Shaping a nanobody against a bacterial acetyltransferase

A helix-borne tryptophan stands out among the strands and loops of this site on the target, a GCN5-related N-acetyltransferase from the Terrabacteria group. The binder is a nanobody, and both chains are numbered sequentially. All structures and outcomes here are computed, and none has been measured at the bench.

Target: MEHLTLRPASLSDASAIARLMEQLGYPTETQEMEERLTGLLSQSDYQTLVAERNRRIVGMIGLHVGHSYEKNGVYGQIVALVVEQAHQGQHIGSSLVAEGERWLKTRGVQIIIVNSGMHRQAAHRFYEHLGYQATGIRLVKTFA

Starting nanobody: EVQLVESGGGLVQAGGSLRLSCVASGITISKHQMAWYRQPPGNERDWVATIFFGDTWYADSVKGRFTVSRDNAKNTLYLQMNSLEPEDTATYYCWDALTRIWGQGTLVTVSS

Folding the sequences together gives this model.
């Protein structure tokens, strides 16, 4: 089995991340992803990790550290998680989450929120297996 | 113009240590995600380590032996390499994730 490498993303990963976004249902050109990553990679409160096997990006996780108005301190968010369909079921997703949790913990995070709008039915079982609990509903408004 | 200039490579016996430097101009390294890569002879470049705002990541093959750091006043990125093995022989490059600029590289040769 080829070794799985987890590392921070760079702009050189934009084409691969755009491919992963399309798999999630968000058609994305490489140049659009470069614009998004330029903003994300310059901010210390965000981290983007990629999973690489055989020099191919096969998954990614997007992470954010936020400040709470309700309590002193910070909380963490998983804002994106995707594993290339052909590579699902090989623990790549759990490896990405584990590395993301490690980074969030070094930032003092004790509570991690997953954005429910990124989840499908199988994703709920995945996160529950990793110790996450459903605790509420998500409300969304789109302006016209 | 962004330039990255590596130095500190050389010949070292197995078990030895070296410190590589990468002096940057045209960017402020404290605000950029900076990395070290290496290219073993006849092979492709491999990721080694990354530093961003004090957070560090390392490839499994170098964890515990290599340390990435920086000196913001000198705008310089470092790679401290300890317990060197012949498999660490490579040209080492620094890399800036935002500008996608490579340095020219510095050769490290580890003899047994």
């Amino acid at each position: 089995m080829e070794h799985l490498t987890l590392r921070p993303a760079s702009l050189s990963d934009a084409s691969a991340i755009a491919r992963l976004m399309e798999q999630l249902g968000y058609p994305t050109e490489t140049q659009e992803m470069e614009e998004r990553l330029t903003g994300l990679l310059s901010q210390s409160d965000y981290q983007t990790l990629v999973a690489e096997r055989n020099r191919r990006i096969v998954g990614m996780i997007g992470l954010h550290v936020g400040h709470s108005y309700e309590k002193n301190g910070v909380y963490g968010q998983i804002v994106a998680l995707v594993v290339e369909q052909a590579h699902q079921g090989q623990h790549i997703g759990s490896s990405l989450v584990a590395e993301g949790e490690r980074w969030l913990k070094t930032r003092g995070v004790q509570i991690i929120i997953v954005n429910s709008g990124m989840h499908r039915q199988a994703a709920h079982r995945f996160y529950e297996h990793l110790g996450y609990q459903a605790t509420g509903i998500r409300l969304v408004k789109t302006f016209a | 113009e962004v330039q990255l200039v590596e130095s500190g490579g050389g010949l070292v016996q197995a078990g030895g240590s070296l410190r590589l430097s990468c002096v940057a101009s045209g960017i402020t390294i404290s605000k950029h995600q900076m990395a070290w890569y290496r290219q073993p002879p006849g092979n492709e470049r491999d990721w080694v380590a990354t530093i961003f705002f004090g957070d560090t990541w390392y490839a499994d093959s170098v964890k515990g032996r290599f340390t990435v750091s920086r000196d913001n006043a000198k705008n310089t990125l470092y790679l401290q390499m300890n317990s060197l093995e012949p498999e660490d022989t490579a040209t080492y490059y620094c890399w800036d994730a935002l500008t996608r600029i490579w340095g020219q590289g510095t050769l490290v040769t580890v003899s047994s």

Each mutant is compared with the baseline, the best design up to that point. Substitutions are always in the binder.

The first mutant combines Phe52Met in CDR2 with Trp95Asn in CDR3. Phe52 rests against target Gln43 and Ser44, and Trp95 against target Ser10. The pair is predicted to boost binding and becomes the baseline. Met52 only grazes target Leu41, Gln43 and Gln47, and Asn95 has no steady partner, so the contacts do not explain the gain.

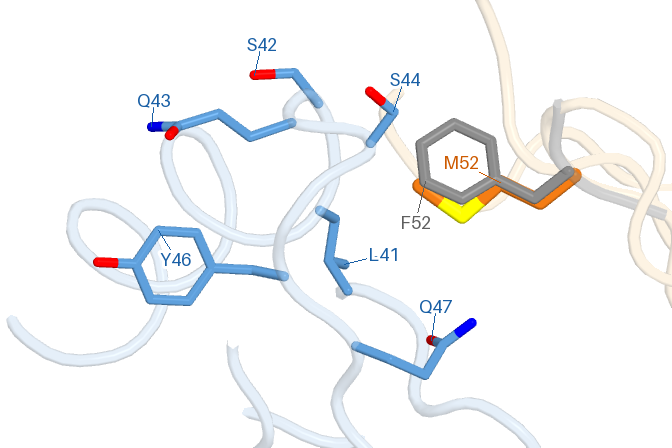
Phe52Met near target Leu41, Gln43, Ser44 and Gln47, with the old side chain gray, the new one orange and target residues blue. Each close-up shows one of several predicted models, with close polar atoms joined by dashes; some don't hold up in repeat predictions, and the text doesn't count them.

Met52Gln then replaces that lightly touching methionine. Computed binding goes up, and the substitution is kept. Gln52 packs on target Pro8 and hydrogen-bonds to target Gln47. An amide can both donate and accept hydrogen bonds, which probably suits this polar neighbor better than methionine or phenylalanine does.

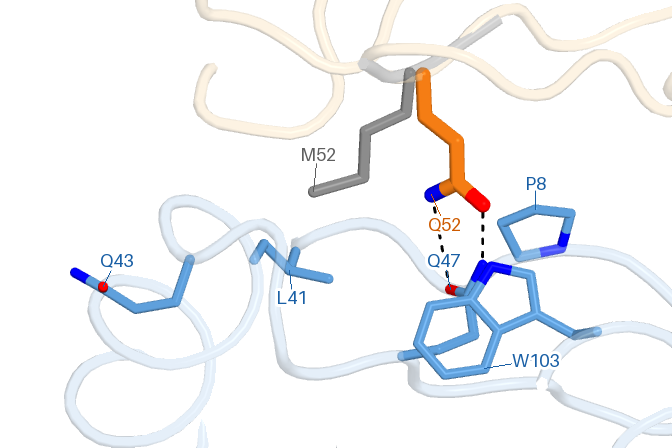
Met52Gln near target Pro8, Gln43 and Gln47.

Ala97Gly trims a CDR3 residue that touches target Ser10 and forms a backbone-to-backbone hydrogen bond with target Leu11. Predicted binding is about the same, so the baseline stands. Glycine loses the Ser10 contact but keeps the bond, suggesting that the methyl group is dispensable.

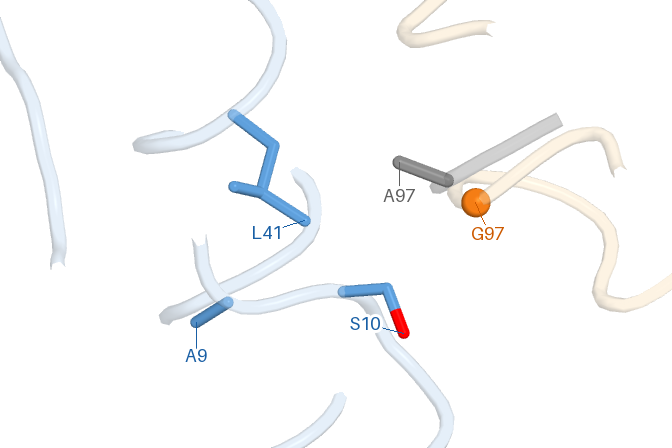
Ala97Gly near target Ala9, Ser10 and Leu41.

Thr28Asp alters a CDR1 residue with no steady target contact. The substitution is computed to be neutral and is not kept. The aspartate likewise finds no partner.

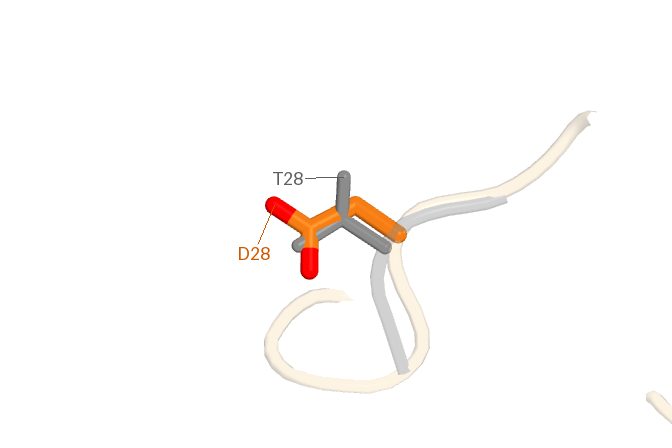
Thr28Asp, with no target residue close enough to draw.

Thr50Ser and Phe53Thr shrink CDR2 residues that lie against the target, Thr50 at Pro8 and Phe53 at Gln43 and Ser44. Together they are predicted to diminish binding and are dropped. Ser50 still reaches Pro8, whereas Thr53 loses touch with the target. The missing ring is a plausible cause, though neither substitution is tried alone.

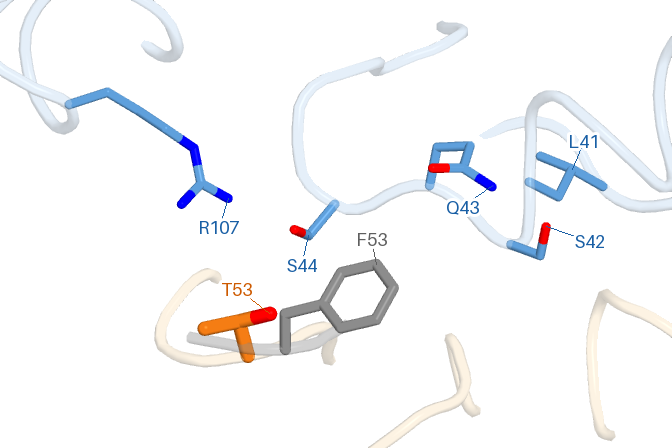
Phe53Thr near target Ser42, Gln43 and Ser44.

Asp55Thr replaces a CDR2 residue that hydrogen-bonds to the target's tryptophan, Trp103. Computed binding goes down, and the baseline is unchanged. Thr55 merely brushes target Trp103 and Thr106. Its branched side chain may be unable to place an oxygen where the bond requires one.

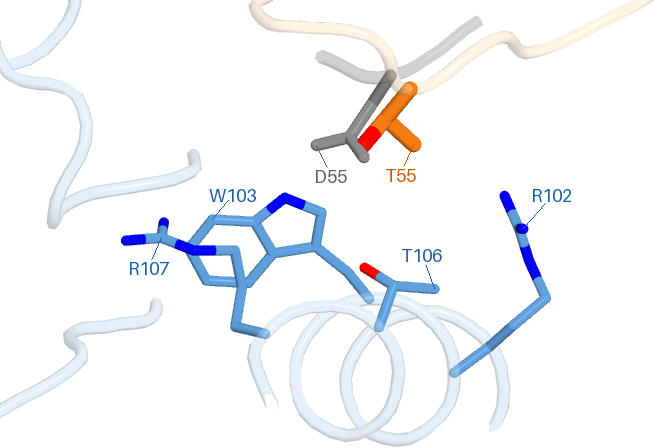
Asp55Thr near target Trp103, Thr106 and Arg107.

The next mutant carries Met34Leu, Asp55Ser, Trp57Phe and Ala97Gly. Met34 has no steady target contact, Asp55 bonds to target Trp103, and Ala97 meets target Ser10 and Leu11. Trp57 covers target Pro8, Leu49, Glu99 and Trp103. The combination is computed to be favorable, and all four substitutions enter the baseline. Ser55 preserves the Trp103 bond, Gly97 keeps its backbone bond, and Leu34 makes no steady contact. Phe57 trades Glu99 for Gln47, while binder Glu44 and Arg45 gain bonds to target Arg55. The smaller ring may fit this largely nonpolar patch better, but no single substitution can be credited.

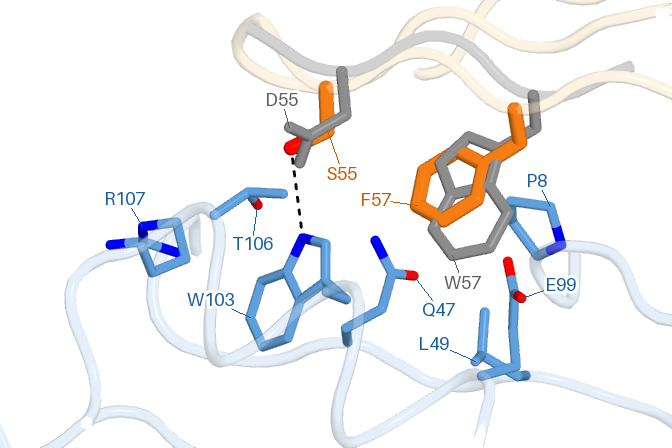
Trp57Phe and Asp55Ser near target Pro8, Gln47, Leu49, Glu99 and Trp103.

Leu98Phe enlarges a CDR3 residue that sits against Thr38 and Leu41 on a target helix. It is predicted to diminish binding and is set aside. Phe98 contacts Leu41 and Ser42 instead, and binder Gln52 swaps its bond with target Gln47 for one with the Leu41 backbone. The rigid ring appears to unsettle the surrounding fit.

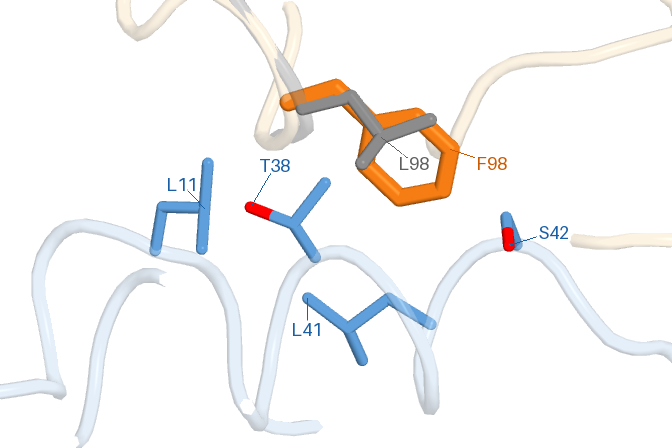
Leu98Phe near target Leu11, Thr38, Leu41 and Ser42.

Gln33Asp and Ser55Arg introduce charges. Gln33, in CDR1, hydrogen-bonds to the backbone of target Ala9 and touches Ser10, while Ser55 bonds to target Trp103. Computed binding falls sharply, and the pair is discarded. No reliable complex emerges, so new contacts are unknown. Aspartate lacks glutamine's reach and hydrogen-bond donor, and arginine may be repelled by nearby target Arg107. Either could be responsible.

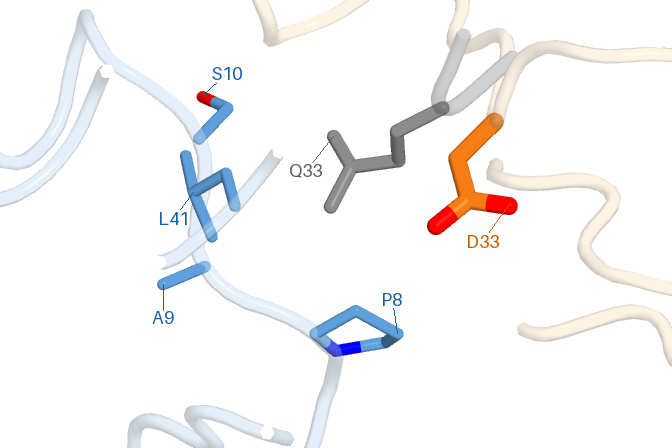
Gln33Asp near target Pro8, Ala9, Ser10 and Leu41.

Gln33Glu, Phe53Tyr, Gly97Leu and Arg100Pro come next. Gln33 and Gly97 bond to the target backbone at Ala9 and Leu11, and Phe53 lies along target Ser42, Gln43 and Ser44. Arg100, in CDR3, touches target Leu11 and forms a salt bridge with Glu34. The set is computed to be strongly unfavorable and is not kept. Its placement is too uncertain to read contacts. Glutamate cannot donate glutamine's hydrogen bond, and proline cannot make a salt bridge, but the causes cannot be separated.

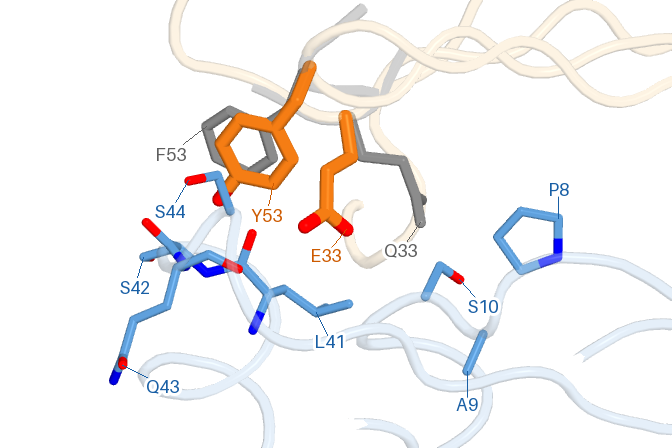
Phe53Tyr and Gln33Glu, overlaid on the earlier design's pose, near target Ala9, Ser10, Ser42, Gln43 and Ser44.

Gln33Phe changes only the glutamine that meets target Ala9 and Ser10. It is predicted to diminish binding greatly, and the baseline stays. Again there is no dependable pose. Phenylalanine, like charged aspartate and glutamate, has no side-chain donor, so all three results fit a need to donate a hydrogen bond to the Ala9 backbone.

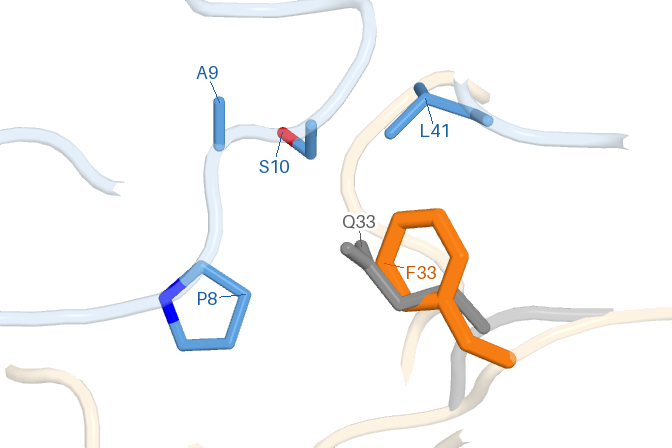
Gln33Phe, overlaid on the earlier design's pose, near target Pro8, Ala9 and Ser10.

Another mutant joins Thr50Ser, Phe53Tyr, Leu98Thr and Arg100Leu. On the target, Thr50 touches Pro8, Phe53 the Ser42 to Ser44 stretch, Leu98 Thr38 and Leu41, and Arg100 Leu11 and Glu34. Computed binding goes far down, and none is retained. Ser50 and Tyr53 keep those contacts, and Tyr53 adds a bond to the Ser42 backbone. However, Thr98 only skims Leu11, and Leu100 lies on Leu11 and Ser12 without a salt bridge. Loosening CDR3's hold on the Glu34 to Leu41 helix is the likeliest explanation.

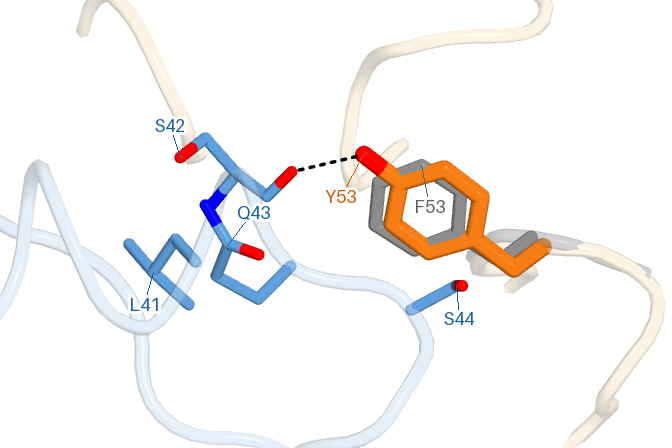
Phe53Tyr near target Leu41, Ser42, Gln43 and Ser44.

Ile29Val, Ser30Arg, Gly54Asp and Thr99Ile alter CDR residues without steady target contacts. Predicted binding is essentially unchanged, as is the baseline. The replacements do not engage the target either, which probably explains the tolerance.

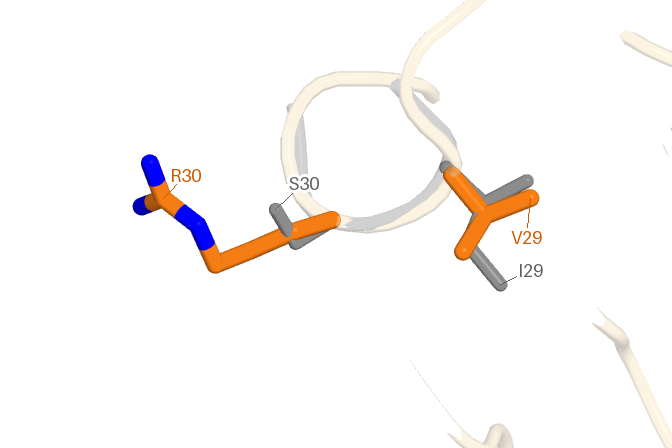
Ile29Val and Ser30Arg, with no target residue close enough to draw.

Phe53Tyr returns with Ser55Ala, Phe57Tyr and Gly97Gln. On the target, Phe53 contacts Ser42 to Ser44, Ser55 bonds to Trp103, Phe57 spans Pro8, Gln47, Leu49 and Trp103, and Gly97 bonds to Leu11. This mutant is computed to be highly unfavorable and is dropped. Gln97 keeps the backbone bond and touches Ser10, but Tyr53 and Ala55 disengage, and Tyr57 retains only Pro8. Much of CDR2 seems to lift away, perhaps because alanine cannot bond to Trp103 or the added hydroxyls fit poorly.

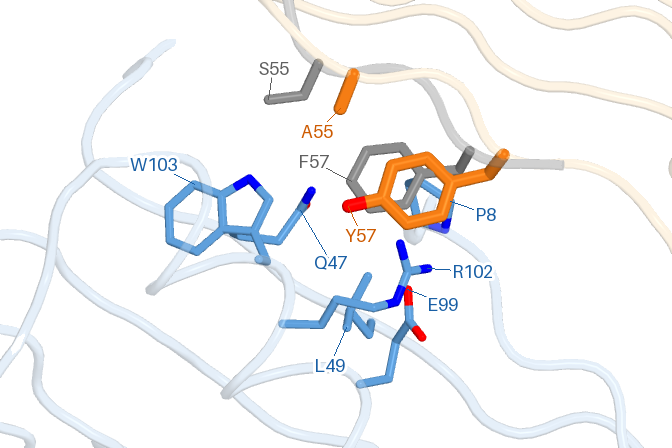
Phe57Tyr and Ser55Ala near target Pro8, Gln47, Leu49 and Trp103.

Gly97Arg and Leu98Phe replace the glycine bonded to target Leu11 and the leucine resting on target Thr38 and Leu41. Computed binding drops steeply, and the baseline stands. Phe98 touches Leu11, Thr38 and Leu41. Arg97 keeps the Leu11 bond and also bonds to the target's Ala9 backbone, while binder Gln33 shifts from there to Leu41. Binder Glu44 and Arg45 lose their bonds to target Arg55. Since Leu98Phe alone costs less, arginine probably adds to the loss by displacing Gln33.

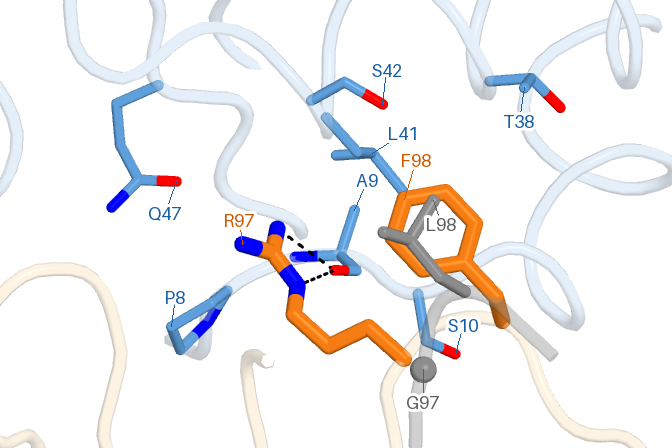
Gly97Arg and Leu98Phe near target Ala9, Ser10, Thr38 and Leu41.

The best design overall carries Met34Leu, Phe52Gln, Asp55Ser, Trp57Phe, Trp95Asn and Ala97Gly. It has a confidently modelled interface and is predicted to bind far better than the starting nanobody.

Final nanobody: EVQLVESGGGLVQAGGSLRLSCVASGITISKHQLAWYRQPPGNERDWVATIQFGSTFYADSVKGRFTVSRDNAKNTLYLQMNSLEPEDTATYYCNDGLTRIWGQGTLVTVSS

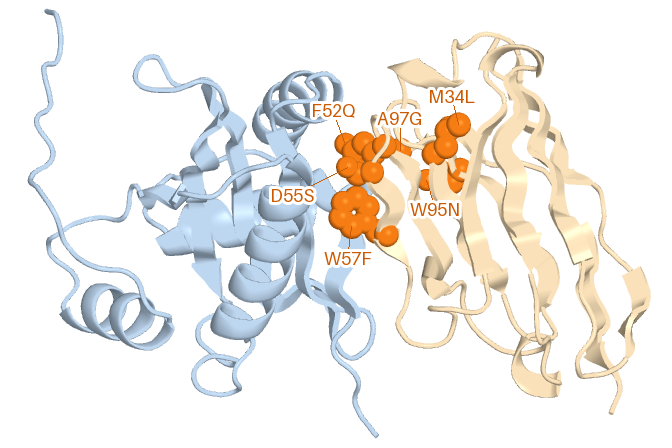
The final complex, with the target pale blue, the binder pale orange and side chains that differ from the start as orange spheres.

Against this target, the predictions favor glutamine at binder position 33 for the Ala9 backbone, and at 52 for Gln47. They favor serine or aspartate at 55 to bond with Trp103, with phenylalanine at 57 over Pro8, Leu49 and Trp103 and at 53 along Ser42 to Ser44, although the evidence for both rings comes from combined substitutions. In CDR3, they favor glycine or alanine at 97 beside the Leu11 backbone, leucine at 98 against Thr38 and Leu41, and arginine at 100 opposite Glu34. The binder framework, never varied, supplies Trp47 against target Thr5, Arg7 and Pro8, and the acidic Glu44 and Asp46 for target Arg55.

The clearest substitutions to avoid are phenylalanine at 33 or 98 and threonine at 55. Acids at 33, bulky side chains at 97, tyrosine at 53 or 57 and loss of Arg100 are also suspect, though each appears only alongside other changes.